Side-chain swaps in a nanobody modelled against a cyanobacterial transcription regulator

The target was a transcription regulator with a helix-turn-helix domain, from Cyanophyceae, and the sequence used may represent only one domain of the protein.

Target sequence: MTLTFNPEKYKELLTAYLPKIIKTEAENEEALAIVEDLMHRERSPEEDELYQLLITLIEKFEQEYYQINQQNNPQSMLLFLLDDSGKNKVDLQVFLGSESLVDNILNGKQKINIELSQKLGEFFNVEASLFHE

The binder was a nanobody of 122 residues, numbered here sequentially along its chain rather than by an antibody convention.

Starting sequence: QVQLVESGGGLVQAGGSLRLSCAASGRGFFILAMGWFRQAPGKERDIVAAIYLLLGETYYADSVKGRFTISRDNAKNTVYLQMNSLKPEDTAVYYCNARSLDKDTGRIETSWGQGTQVTVSS

Computed backbone of the complex, before any changes:
Amino acid sequence: MTLTFNPEKYKELLTAYLPKIIKTEAENEEALAIVEDLMHRERSPEEDELYQLLITLIEKFEQEYYQINQQNNPQSMLLFLLDDSGKNKVDLQVFLGSESLVDNILNGKQKINIELSQKLGEFFNVEASLFHE
Amino acid sequence: QVQLVESGGGLVQAGGSLRLSCAASGRGFFILAMGWFRQAPGKERDIVAAIYLLLGETYYADSVKGRFTISRDNAKNTVYLQMNSLKPEDTAVYYCNARSLDKDTGRIETSWGQGTQVTVSS
């Protein structure tokens, strides 16, 4: 059985979902919620078109993410700031209150979450966003 | 939570080949993209190659184009980096990276492996 593409159904889908260029993690997560729902079911031709549009937009964002993280690796930024500031690992251990936490951050075993990025920003007197992944 | 395990590193003579593997494991995840990064002593961690699993597109850094190939197996949770015509400049710790959707929370997570050493002797 061949289903034909119905432009009025596609218009309704576009109006309901309002797909757009993805500029943030949150917008990417919203698009992914729609994609996950669509990928797990049999799609009409119109739903398949929306699915293909959304995964194209998501993949564009993911490609830019890797380019950005190549330039803004938070562990590399931390190592740079330690060297540039003249502060050492012990100073950071005292500030954070944990030798193992500092070791895990520097070795890449600990993710730099929002709370940690704020503390590192305070320690180095820089924007916390320099440590955001 | 996604766990990444790299394998396949080692010592090889210039001009030789290695194949790196990265296996992702965990529960309730959908993998969006996987990539290989490398970090040589005293240098920043740089992207080497990536594969985007929704459309299957690939990316390669200019320094490895034509020599390295990233691929996935049919299970989609393991990626490989075939490294041919290796040069001493390729010596680094190679890290696997993955971006995944946690199906329970709807959040995207970034995960790193522990790294595998690749040493290319001249």

The site on the target was largely helical. It combined acidic residues (E25, E29, E36, E59, E62), aliphatic ones (L32, V35, M39, I55, I58) and the tyrosines Y65 and Y66. In the starting design, the binder's CDR1 reached target L32, M39, E62 and Y66, its CDR2 lay along the stretch from target I55 to Y66, and its CDR3 met target residues from E25 to E36 as well as E62, Y65 and Y66. All structures and binding outcomes described here were computed, and none was measured.

Each candidate was made from the working design, the best found up to that point, and compared with it. Swaps always refer to binder residues.

1. The binder was changed by L54R in CDR2 and R107Y in CDR3, and what followed was a large impairment of predicted binding. Binder L54 had rested against target I55 and I58, while binder R107 had formed a salt bridge with target E29. The candidate could not be placed reliably on the target, so its new contacts were unknown. Putting a charge against a hydrophobic patch and removing an ion pair could each have been costly. The starting design was retained.

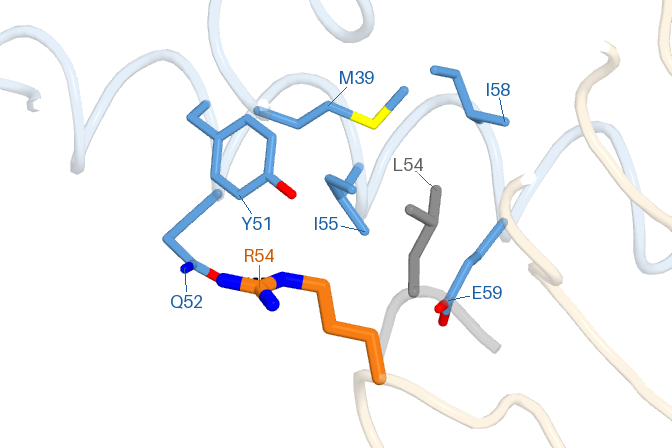
The L54R swap near target M39, I55, I58 and E59, with the old side chain in gray, the new one in orange and target residues in blue. The close-ups each come from a single predicted structure, whose polar contacts are dashed; the discussion ignores those that don't recur across predictions.

2. Predicted binding with R99H and T110V, both in CDR3, worsened greatly. Binder R99 had formed salt bridges with target E25 and E62 and lain against Y65, which binder T110 only grazed. Again, no dependable model of the complex emerged. Histidine is shorter than arginine and mostly uncharged at neutral pH, making it an unlikely substitute between these glutamates, although the valine may also have contributed. Neither swap was kept.

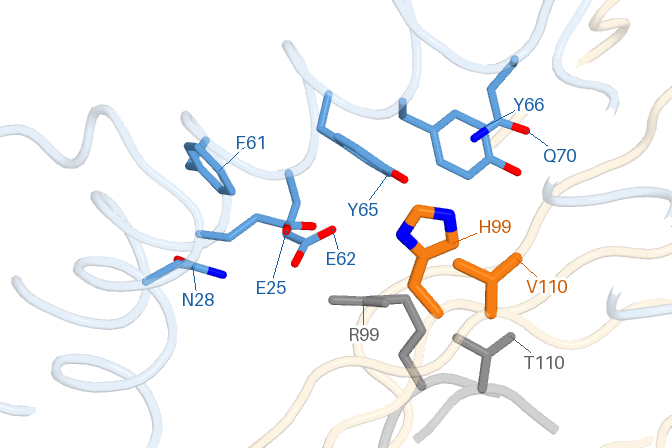
The R99H and T110V swaps near target E25, E62, Y65 and Y66.

3. Set against the working design, T110N in CDR3 was predicted to bind more strongly. Where threonine had only brushed target Y65, asparagine lay against it and formed a hydrogen bond, presumably because its amide reached farther. Elsewhere, binder R107 gained close contact with target E29, and binder K103 lost its contact with target E36. This candidate became the working design.

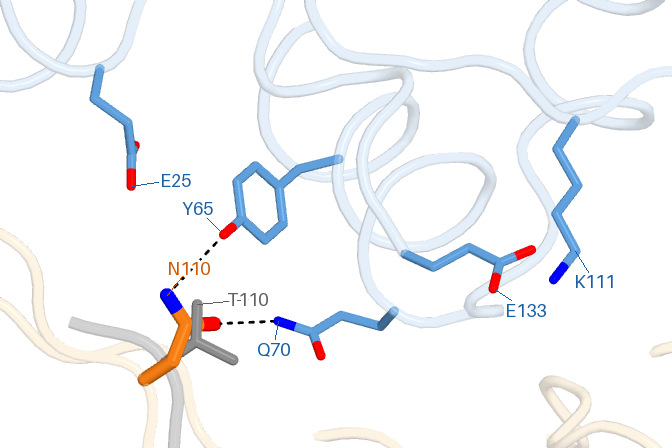
The T110N swap near target E25, Y65 and Q70.

4. The CDR2 pair L55G and E57S proved a winner for predicted binding. Glycine gave up the leucine's side-chain contacts with target I55 and E59 but preserved the backbone hydrogen bond to E59. Binder E57 had been only loosely in touch with target E59 and Q63, whereas serine formed a hydrogen bond to E59. Replacing a negative charge beside a glutamate with a small donor was a plausible benefit, though the two swaps were not separated. Both were carried forward.

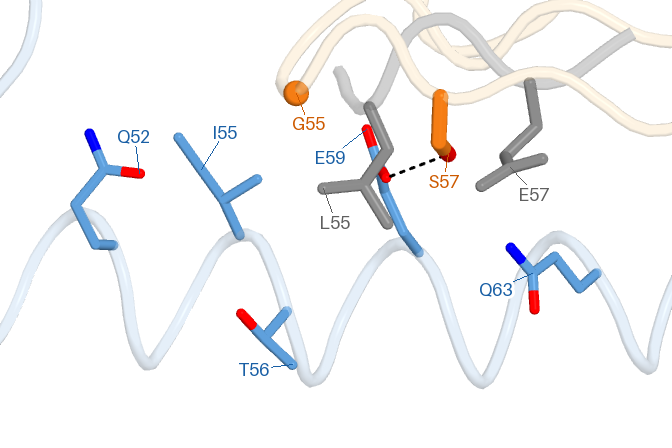
The L55G and E57S swaps near target I55, E59 and Q63.

5. The swap G55N in CDR2 amounted to a downgrade in predicted binding. Asparagine made contact with target I55 and hydrogen-bonded to E59, but the backbone bond that glycine had made to E59 was no longer seen. The loop may have favored glycine's conformational freedom over additional side-chain contact, a reading consistent with the earlier replacement of leucine. Glycine stayed.

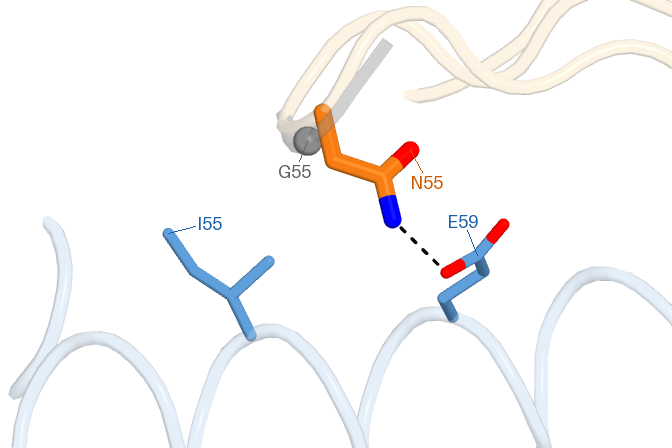
The G55N swap near target I55 and E59.

6. With L32I in CDR1 and I108V in CDR3, predicted binding went up. Binder I32 kept the leucine's contact with target L32 and also reached target E62. The smaller V108 relinquished target E25, N28 and L32, yet still lay against E29 and kept its backbone hydrogen bond there. Broad contact at position 108 therefore appeared dispensable, although the gain could not be assigned to either swap alone. Both entered the working design.

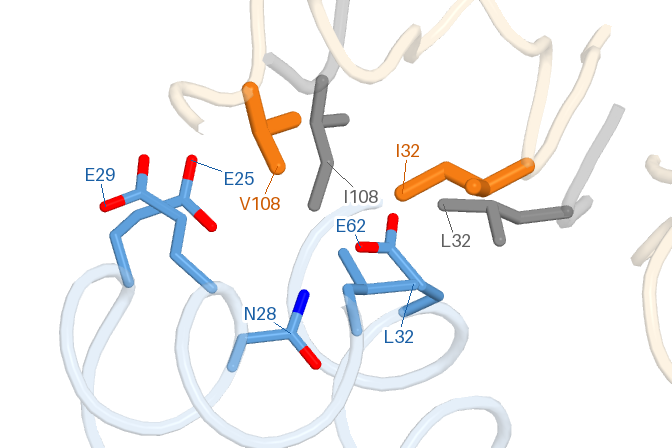
The I108V and L32I swaps near target E25, N28, E29, L32 and E62.

7. The binder was next changed by L54A in CDR2 and L101M in CDR3, and the predicted consequence was a severe impairment. Binder L54 had covered target V35, I55 and I58, but alanine made no lasting contact. Methionine at 101 retained target L32 and added E36. Among other shifts, binder N110 no longer lay against target Y65. Uncovering the hydrophobic patch seemed the likelier cause, though it was not tested alone, and the pair was discarded.

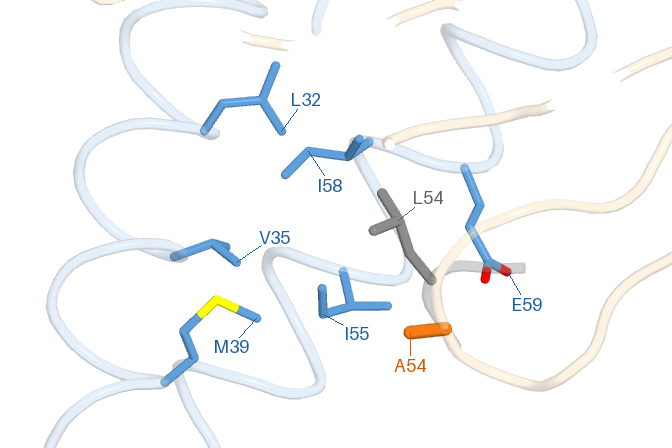
The L54A swap near target V35, M39, I55 and I58.

8. Modelled binding with R107N and V108Y in CDR3 worsened sharply. Asparagine lost the arginine's salt bridge and scarcely met target E29. Tyrosine spread across target E25, N28, E29 and L32 and hydrogen-bonded to N28, but lacked the valine's backbone bond to E29. Binder N110 also lost its hold on target Y65. The wider footprint apparently did not compensate for these specific interactions, and the working design stood.

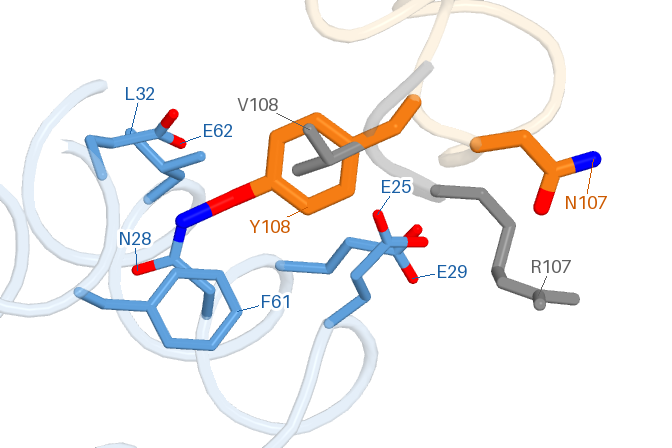
The V108Y and R107N swaps near target E25, N28, E29 and L32.

9. Compared with the working design, L53S in CDR2 was roughly equivalent in predicted binding. Leucine had made only glancing contact with target E59, and serine had no persistent partner. Position 53 thus seemed to contribute little directly, despite lying between binder Y52 and L54. The swap was not adopted.

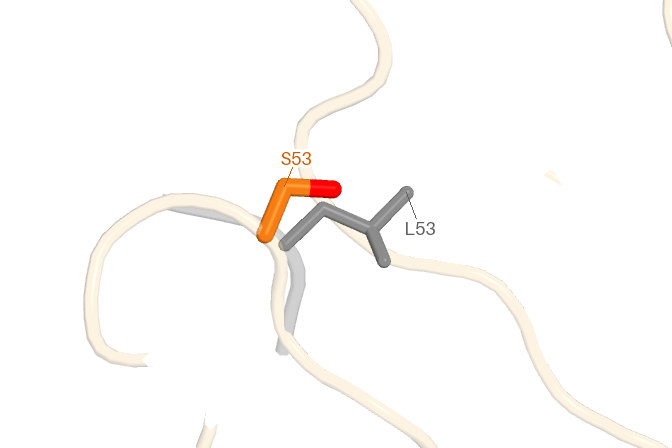
The L53S swap, with no target residue near enough to be drawn.

10. The CDR2 pair G56L and S57P was a heavy loser for predicted binding. Binder G56 had hydrogen-bonded to target E59 through its backbone, and binder S57 had bonded to the same glutamate. Leucine merely skimmed E59, while proline, which has no hydrogen-bond donor, simply rested against it. Binder L54 also lost target V35 and I58, suggesting that a less flexible loop had disturbed the neighboring hydrophobic contact. Both swaps were dropped.

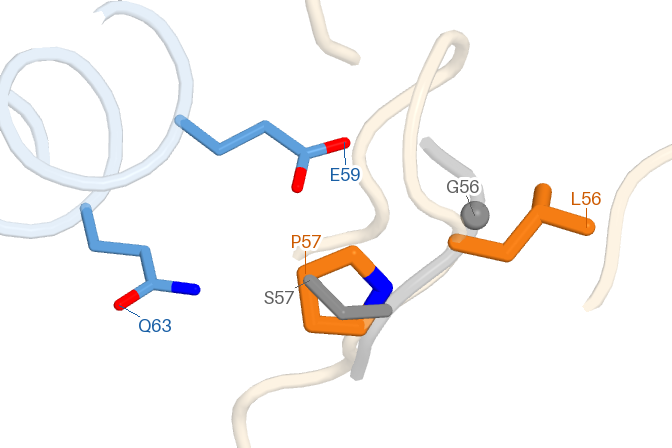
The S57P and G56L swaps near target E59 and Q63.

11. Together, Y52Q and S57P in CDR2 represented a major downgrade in expected binding. Binder Y52 had extended across target E59, E62, Q63 and Y66, of which glutamine kept only E59. Proline again removed the serine's hydrogen bond. The backbone bonds from binder G35 to target Y66 and from binder G55 to target E59 disappeared too, and new contacts near target N69 and Q70 evidently did not make up for the losses. Either swap could have been responsible, and neither was retained.

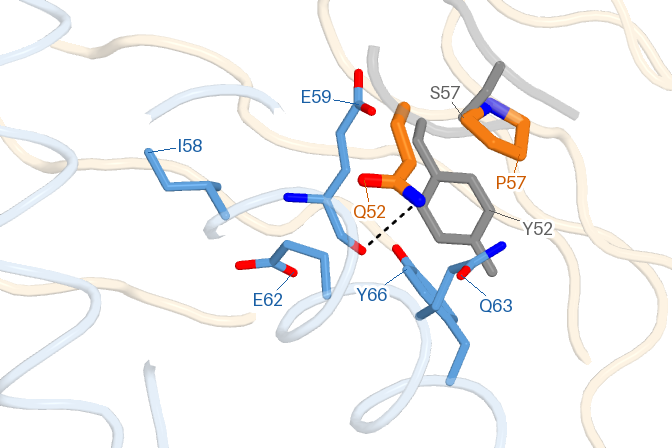
The Y52Q and S57P swaps near target E59, E62, Q63 and Y66.

12. With S57Y alone in CDR2, predicted binding went down. Tyrosine leaned against target Q63 and gave up the serine's hydrogen bond to E59, while binder I47 lost contact with target Q70. Together with the glutamate and proline variants, this suggested that position 57 suited a small donor able to engage target E59. Serine remained.

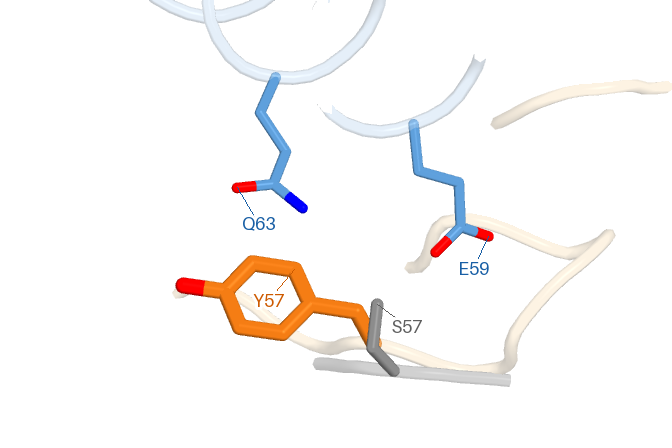
The S57Y swap near target E59 and Q63.

13. The binder was changed by Y52F in CDR2, and an impairment of modelled binding followed. Phenylalanine met target E59, E62, Q63 and Y66 just as tyrosine had, so its own contacts did not explain the result. However, the backbone hydrogen bonds linking binder G35 and N97 to target Y66 were lost. The hydroxyl may have helped to seat the binder against this polar surface. The working design kept its tyrosine.

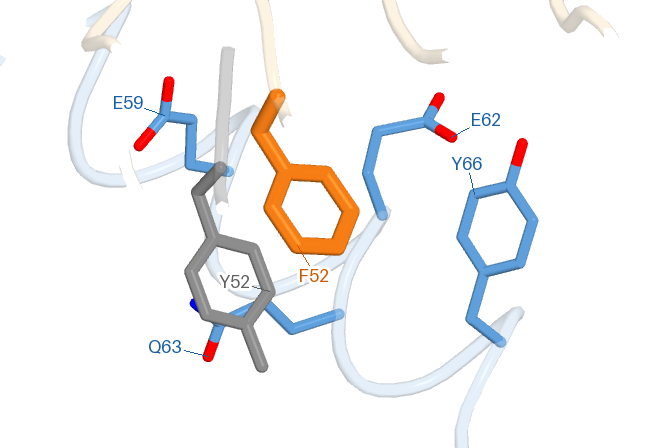
The Y52F swap near target E59, E62, Q63 and Y66.

14. Predicted binding with A50S and L53V in CDR2 held about level. Serine sat against target Y66 as alanine had, and valine, like leucine, made only faint contact with target E59. Position 50 seemed to accept either small side chain, and position 53 again appeared tolerant. The working design was unchanged.

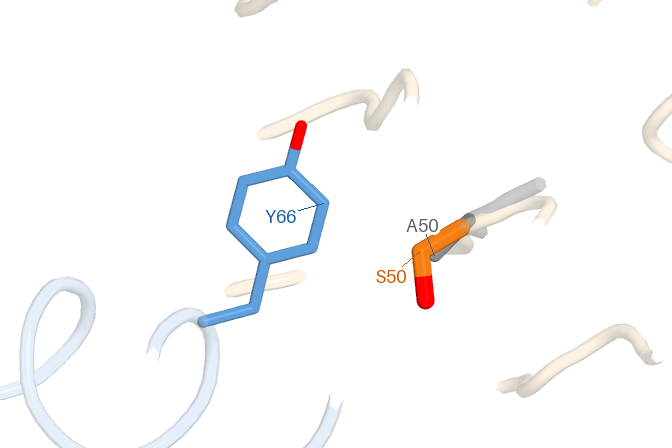
The A50S swap beside target Y66.

15. Relative to the working design, G28N in CDR1 gave approximately equivalent predicted binding. Neither glycine nor asparagine engaged the target consistently, and a new contact between binder V108 and target E25 brought no evident benefit. The position probably lay outside the interface, and the swap was not carried forward.

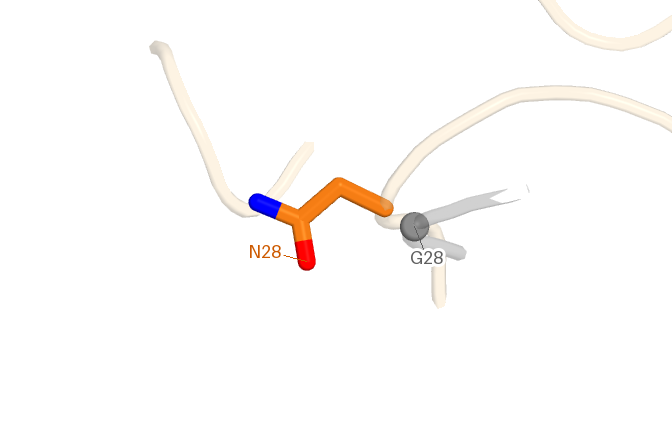
The G28N swap, with no target residue within drawing range.

16. The pair Y52E and L54I in CDR2 emerged as a loser for predicted binding, by a wide margin. Glutamate lost the tyrosine's contacts with target Q63 and Y66 and lay against E59 and E62, where like charges would be expected to repel. Isoleucine retained target V35 and I55 but missed I58. The backbone bonds of binder G35 and N97 to target Y66 were also lost. The swaps may both have contributed, and both were set aside.

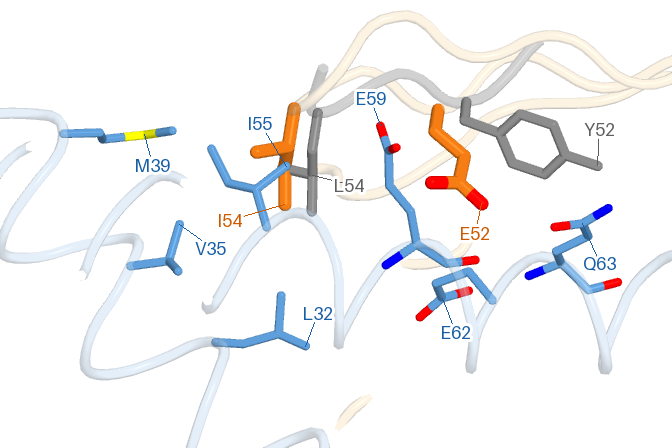
The L54I and Y52E swaps near target V35, I55, E59, E62 and Q63.

The best design overall was candidate 6, which carried L32I, L55G, E57S, I108V and T110N. Its predicted binding was far better than that of the starting design, although its interface was modelled with only moderate confidence.

Final sequence: QVQLVESGGGLVQAGGSLRLSCAASGRGFFIIAMGWFRQAPGKERDIVAAIYLLGGSTYYADSVKGRFTISRDNAKNTVYLQMNSLKPEDTAVYYCNARSLDKDTGRVENSWGQGTQVTVSS

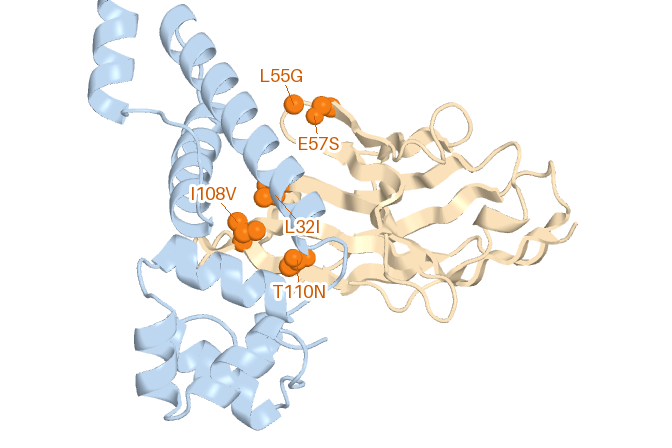
The whole final complex, with the target in pale blue, the binder in pale orange and the side chains that differ from the start as orange spheres.

Taken together, the predictions favored a binder that surrounded target Y66, using A33, G35, F37, I47, A50, Y52 and N97, with tyrosine preferred even to phenylalanine at 52. Target E59 was best met by a compact CDR2 loop in which glycines at 55 and 56 offered backbone hydrogen bonds and serine at 57 supplied a small donor. The nonpolar surface suited leucine at binder 54 against target V35, I55 and I58, with binder F30 on target M39 and binder I32 and L101 on target L32. In CDR3, the favored arrangement paired arginine at 99 with target E25 and E62, arginine at 107 and a modest aliphatic residue at 108 with target E29, and asparagine at 110 with target Y65. Support for the arginines, G56 and L54 came from paired swaps and was correspondingly less direct, while several of the surrounding residues were never varied.

Binder positions 28 and 53 tolerated the swaps tried, as did position 50 for serine. The predictions argued against acidic residues facing the target's glutamates, bulk or proline at binder positions 55 to 57, a charged or shortened side chain at 54, and extra surface contact gained at the expense of the hydrogen bonds and salt bridges that held the loops on the target.